Client: The target is a bacterial diguanylate cyclase: MLKQESITDGLTGLRNRRYFDQRISEEVALSRRYKLPLTLMLVDVDHFKKINDTYGHTVGDEVLKKLSQIILSVVRDSDIVARYGGEEIVIITPNTTKEDAGILAERLREKVEQTKVATIATTQEVVQVTISIGVCALSAVITDQEALLEESDQALYLAKKYGRNRVVISNW
The starting nanobody, numbered sequentially, is: EVQLVESGGGLVQAGGSLRLFCAASGFAVSNYMMAWLRQAPGKRREWVALINRNGNTAYADSVKDRFTISRDNAKNTVSLQMNSLKPEDTAIYFCARRRFFKFDLWGQGTQVTVSS

Consultant: All structures and outcomes here are computed, not measured.

Client: What happens with the nanobody substitutions asparagine 52 to arginine, arginine 53 to asparagine, arginine 99 to glutamate and phenylalanine 101 to leucine?

Consultant: Computed binding goes down sharply, and no reliable pose emerges. In CDR2, Asn52 originally hydrogen-bonds to the target's Glu151 and Gln154, and Arg53 pairs with its Asp144. Losing those links may hurt, as may placing Glu99 near the target's like-charged Glu146. The starting design remains the current lead.

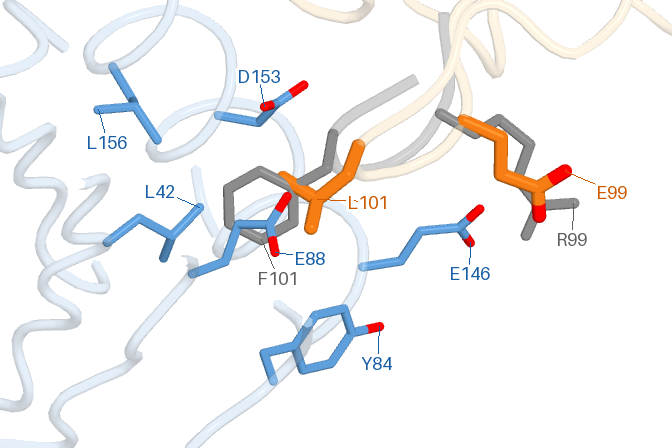
Phenylalanine 101 to leucine and arginine 99 to glutamate, overlaid on the earlier pose near Tyr84 and Glu146, with old side chains gray, new ones orange and target residues blue. Each close-up shows one of several predicted models, with close polar atoms joined by dashes; the text goes by what most predictions agree on, which may be fewer bonds.

Client: How about asparagine 31 to tyrosine, asparagine 52 to leucine, asparagine 54 to alanine and asparagine 56 to glutamate?

Consultant: Computed binding is essentially unchanged, so the current lead stays. The pose shifts, and positions 52 and 54 lose their hydrogen bonds. Leu52 instead rests against the target's Gln154 and Leu158, while Glu56 hydrogen-bonds to its Tyr162. Gains and losses seem to cancel.

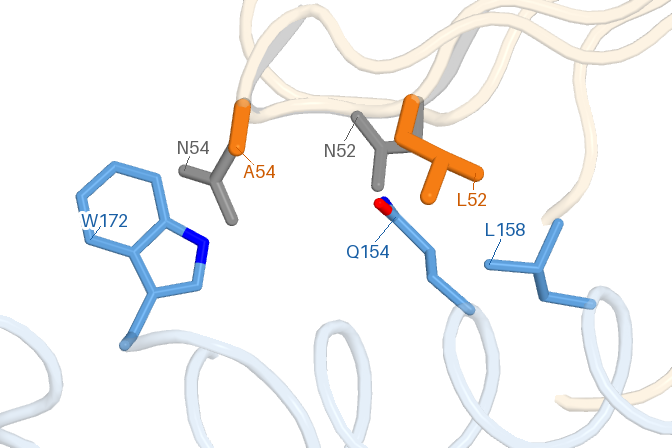
Asparagine 52 to leucine and asparagine 54 to alanine near Gln154, Leu158 and Trp172, with the old binder overlaid on the new pose.

Client: And asparagine 52 to leucine, alanine 58 to aspartate, phenylalanine 101 to leucine and lysine 102 to glutamate?

Consultant: This variant outperforms by a wide margin in silico and becomes the current lead. In a shifted pose, Leu52 lies against Gln154, Tyr157 and Leu158 on a target helix. Where alanine offered little, Asp58 hydrogen-bonds to Tyr157 and forms a salt bridge with the target's Lys161. In CDR3, Glu102 pairs with the target's Arg17, whereas lysine had no steady partner. Leu101 keeps most of phenylalanine's contacts. Matching charges probably helps, though no substitution is tested alone.

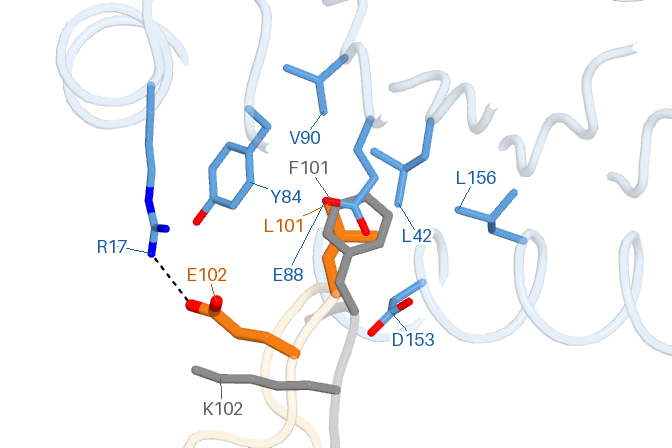
Phenylalanine 101 to leucine and lysine 102 to glutamate, with Arg17, Tyr84 and Glu88.

Client: From there, what about methionine 33 to phenylalanine, asparagine 54 to aspartate, threonine 57 to serine and leucine 101 to phenylalanine?

Consultant: Computed binding goes down steeply, which the contacts hardly explain. Phe33 keeps methionine's partners, Asp54 and Ser57 gain hydrogen bonds, and Phe101 reaches the target's Leu156 again. The visible loss is between the nanobody's Phe100 and the target's Leu40.

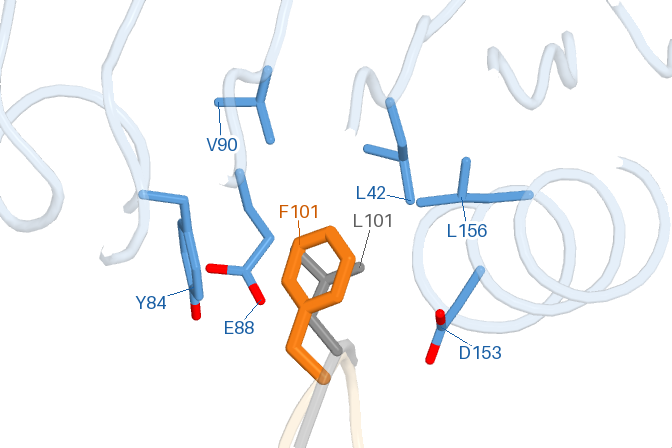
Leucine 101 to phenylalanine among Leu42, Tyr84 and Leu156.

Client: What of alanine 28 to threonine, asparagine 31 to tyrosine, asparagine 56 to isoleucine and arginine 99 to lysine?

Consultant: Computed binding goes up, making this the current lead. Tyr31 in CDR1 leans on the target's Glu146, and Ile56 meets its Leu158, where both asparagines made little contact. Thr28 and Lys99 hardly engage, so the added packing, including a hydrophobic match with Leu158, is the likelier cause.

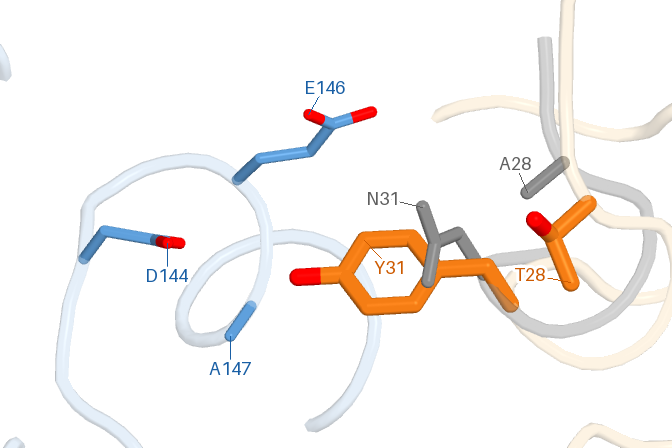
Asparagine 31 to tyrosine and alanine 28 to threonine near Glu146 and Ala147.

Client: Then tyrosine 32 to glutamine, leucine 50 to phenylalanine, aspartate 58 to asparagine and lysine 99 to arginine?

Consultant: The variant underperforms badly in silico, with no dependable pose. Neutral Asn58 cannot keep the salt bridge to the target's Lys161, and Phe50 may crowd its Tyr157. The nanobody also loses Tyr32, which hydrogen-bonds to the target's Glu146.

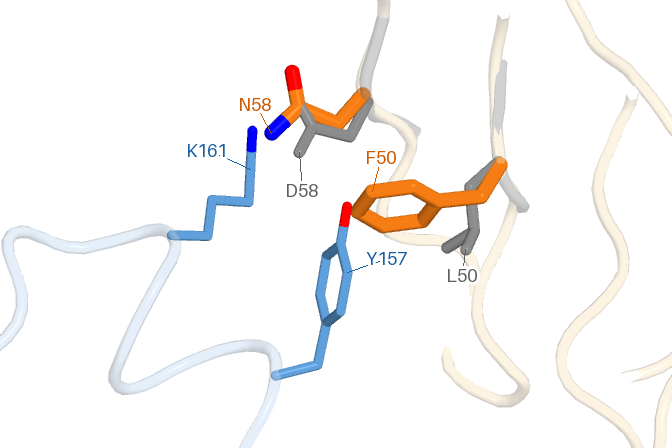
Aspartate 58 to asparagine and leucine 50 to phenylalanine, overlaid on the earlier pose beside Tyr157 and Lys161.

Client: Suppose we take tyrosine 32 to serine, isoleucine 56 to valine, arginine 98 to glutamine and leucine 101 to phenylalanine?

Consultant: Computed binding goes far down, and the placement is uncertain. Glutamine lacks the charge that pairs Arg98 with the target's Asp153, and serine is probably too short to replace Tyr32 against the target's Glu146 and Glu150.

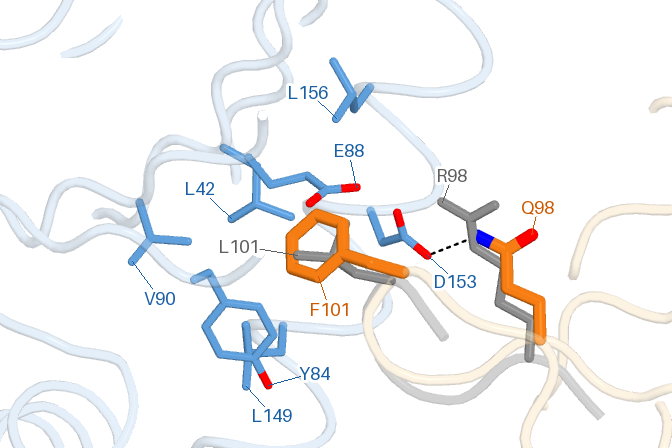
Leucine 101 to phenylalanine and arginine 98 to glutamine, with Tyr84 and Asp153.

Client: How do tyrosine 31 to arginine, methionine 33 to phenylalanine, arginine 53 to glycine and aspartate 58 to glutamate fare?

Consultant: They underperform heavily in silico. Gly53 keeps a backbone hydrogen bond to the target's Gln154 but loses arginine's salt bridge to Glu151. Glu58 still pairs with the target's Lys161 but misses Tyr157, and Arg31 only grazes the surface. Phe33 keeps the same partners, so the other losses are easier to blame.

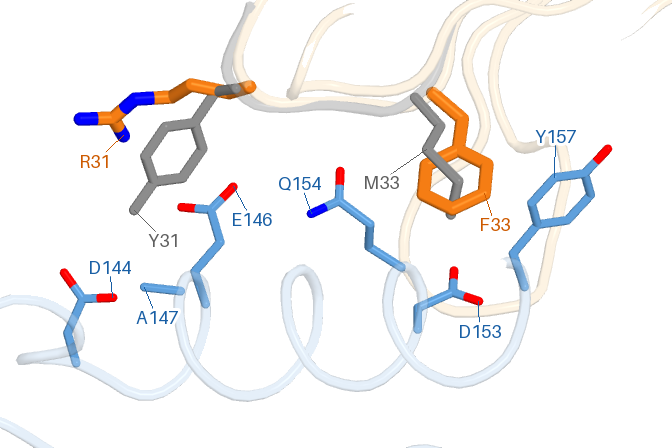
Methionine 33 to phenylalanine and tyrosine 31 to arginine, with Glu146, Gln154 and Tyr157.

Client: What about leucine 52 to asparagine, arginine 98 to leucine, phenylalanine 100 to tyrosine and leucine 101 to isoleucine?

Consultant: Computed binding goes down markedly, leaving no credible pose. In the current lead, Phe100 sits among the target's Phe20, Leu40, Leu42, Tyr84 and Leu149, a largely hydrophobic pocket that may not tolerate an added hydroxyl. Leu98 also cannot pair with the target's Asp153.

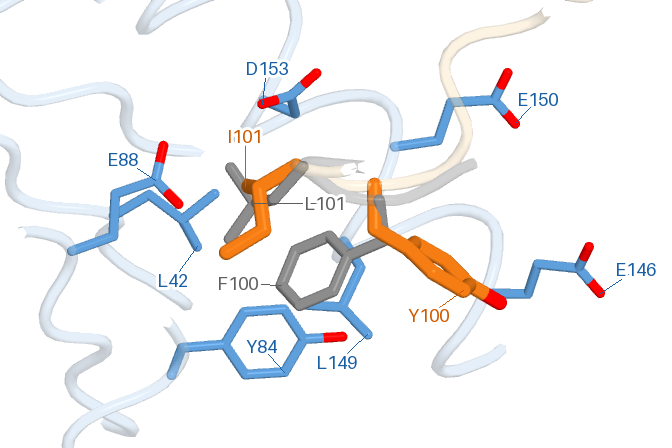
Phenylalanine 100 to tyrosine and leucine 101 to isoleucine near Leu42, Tyr84 and Leu149.

Client: And leucine 52 to aspartate, asparagine 54 to tyrosine, isoleucine 56 to asparagine and leucine 101 to methionine?

Consultant: This one underperforms in silico. Tyr54 gains hydrogen bonds to the target's Glu151 and Trp172, and Met101 largely stands in for leucine. However, Asp52 and Asn56 give up close contact with the target's Leu158. Although Tyr54 now touches it, two aliphatic side chains may suit that patch better.

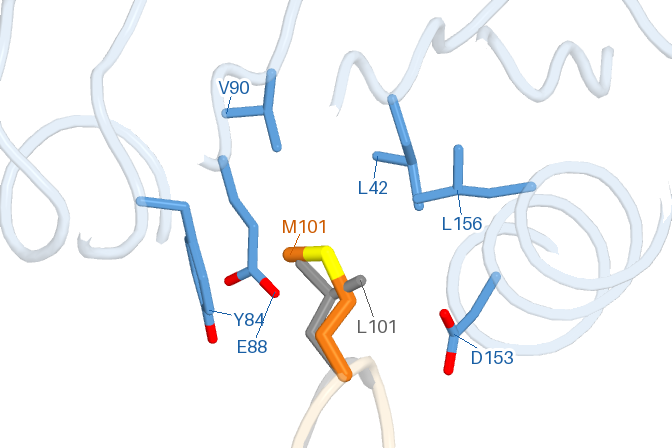
Leucine 101 to methionine beside Leu42, Tyr84 and Glu88.

Client: What follows from tyrosine 31 to leucine, isoleucine 56 to valine, phenylalanine 100 to leucine and leucine 101 to valine?

Consultant: Computed binding goes down a long way. Every side chain shrinks: Leu100 no longer reaches the target's Phe20, Leu40 or Leu42, Val101 loses the backbone hydrogen bond to its Asp153, and Leu31 and Val56 only brush the surface. Hydrophobicity without enough reach appears insufficient.

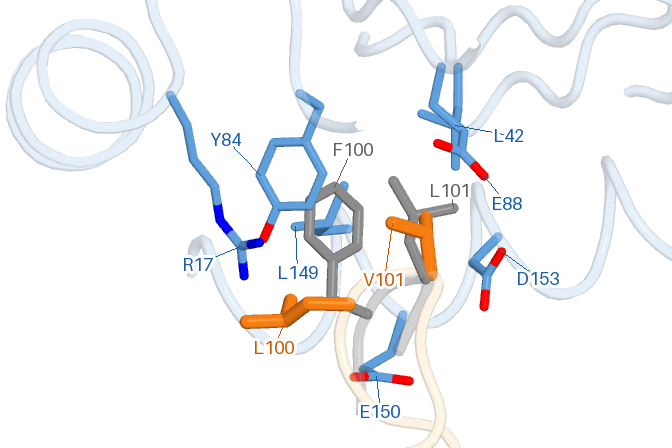
Phenylalanine 100 to leucine and leucine 101 to valine, with Leu42, Tyr84 and Leu149.

Client: Consider tyrosine 31 to arginine, arginine 53 to tyrosine, aspartate 58 to glycine and phenylalanine 100 to methionine.

Consultant: That variant greatly underperforms in silico and has no trustworthy pose. It removes the charges that pair with the target's Glu151 and Lys161, and flexible methionine may fill the pocket less well than a ring.

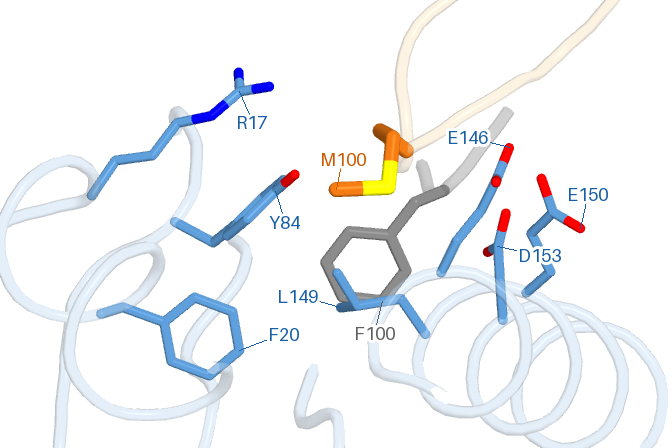
Phenylalanine 100 to methionine near Phe20, Tyr84 and Leu149.

Client: How about methionine 33 to glutamate, leucine 50 to phenylalanine, leucine 52 to arginine and arginine 53 to lysine?

Consultant: Computed binding goes down drastically, with the pose unresolved. Met33 and Leu52 both cover the target's Tyr157, so charges there may be costly to bury, particularly Glu33 beside the target's Asp153.

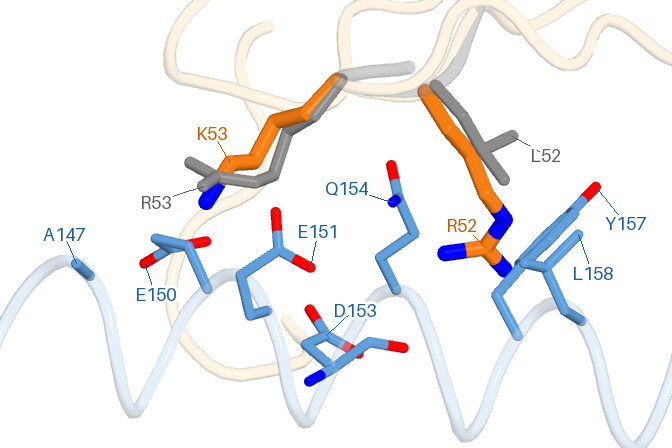
Leucine 52 to arginine and arginine 53 to lysine, overlaid on the earlier pose near Glu151, Tyr157 and Leu158.

Client: And tyrosine 32 to leucine, leucine 52 to tyrosine, arginine 98 to leucine and phenylalanine 100 to tyrosine?

Consultant: It underperforms severely in silico, without a convincing pose. Leu32 cannot make tyrosine's hydrogen bond to the target's Glu146. Leu98 and Tyr100 again come together, so their effects on the salt bridge and the pocket cannot be separated.

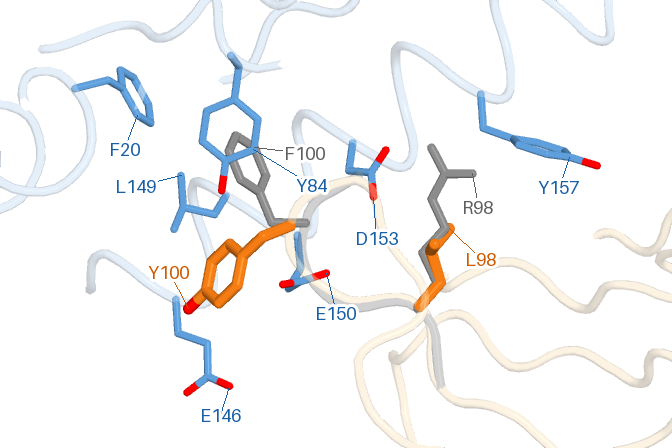
Phenylalanine 100 to tyrosine and arginine 98 to leucine, overlaid on the earlier pose with Phe20, Leu149 and Asp153.

Client: What about tyrosine 31 to phenylalanine, tyrosine 32 to aspartate, arginine 53 to serine and aspartate 58 to glutamate?

Consultant: Computed binding goes down sharply, and no clear pose forms. Asp32 would face the target's Glu146 and Glu150, while Ser53 removes a positive charge from that acidic helix. Repulsion is a plausible cause.

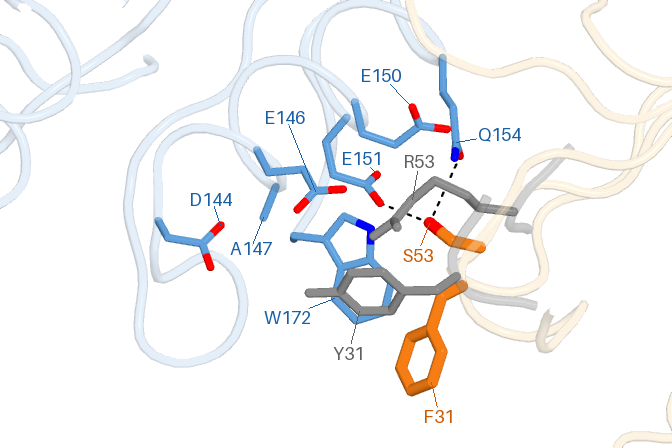
Arginine 53 to serine and tyrosine 31 to phenylalanine near Glu146, Glu150 and Glu151.

Client: And tyrosine 31 to isoleucine, leucine 50 to isoleucine, asparagine 54 to threonine and aspartate 58 to glutamate?

Consultant: Computed binding goes down. Ile31 and Ile50 keep their partners, but Thr54 packs less against the target's Gln154, and Ile56 loses the target's Leu158. Glu58 again holds Lys161 without Tyr157, suggesting that aspartate's shorter length serves both target residues.

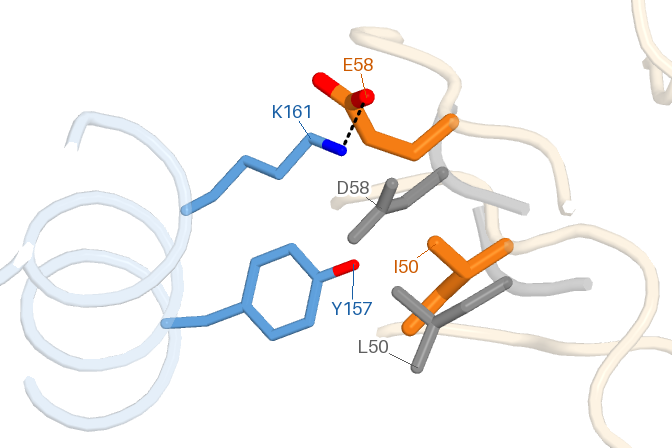
Aspartate 58 to glutamate and leucine 50 to isoleucine beside Tyr157 and Lys161.

Client: What happens with tyrosine 32 to aspartate, arginine 98 to alanine, phenylalanine 100 to aspartate and leucine 101 to glycine?

Consultant: The variant underperforms by a large margin in silico, and its position is unreliable. Asp100 would put charge in the hydrophobic pocket, Gly101 has no side chain to meet the target's Tyr84, and Ala98 cannot pair with its Asp153.

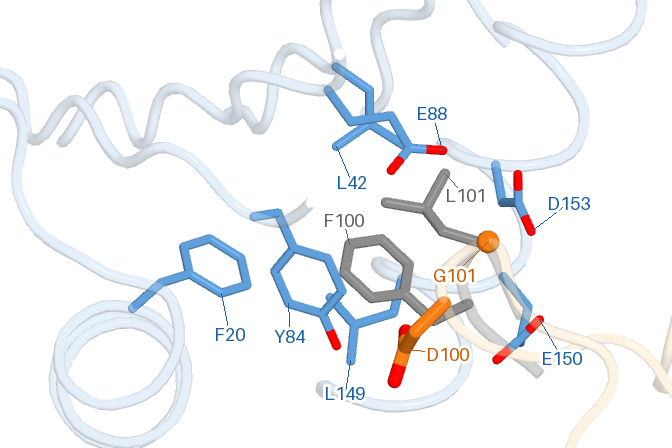
Phenylalanine 100 to aspartate and leucine 101 to glycine, overlaid on the earlier pose among Phe20, Tyr84 and Leu149.

Client: Which design comes out best?

Consultant: The current lead, which far outperforms the start in silico and has a confidently predicted interface. Its substitutions give Leu52, Asp58, Leu101 and Glu102, followed by Thr28, Tyr31, Ile56 and Lys99: EVQLVESGGGLVQAGGSLRLFCAASGFTVSYYMMAWLRQAPGKRREWVALILRNGITDYADSVKDRFTISRDNAKNTVSLQMNSLKPEDTAIYFCARRKFLEFDLWGQGTQVTVSS

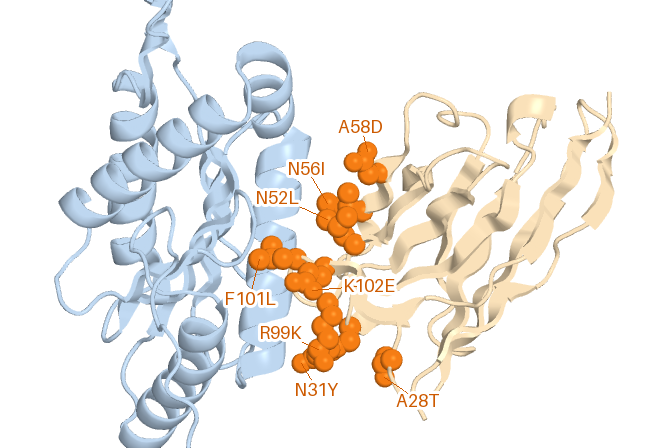
The final complex, with the target pale blue, the binder pale orange and side chains that differ from the start as orange spheres.

Client: So what does this target want?

Consultant: The predictions favor a nonpolar ring, Phe100, in the target's pocket around Phe20, Leu42 and Leu149, with Leu101 alongside. They favor hydrophobic Met33, Leu50, Leu52 and Ile56 over the target's Tyr157 and Leu158, and tyrosines at 31 and 32 against its Glu146.

Around that packing, they favor complementary charges: the nanobody's Arg53, Arg98, Asp58 and Glu102 pair with the target's Glu151, Asp153, Lys161 and Arg17, respectively.

They disfavor shrinking the pocket residues or making them polar, breaking those salt bridges, lengthening Asp58 and placing acids against the target's acidic stretch from Glu146 to Asp153. Since substitutions always come in groups, each preference is an inference.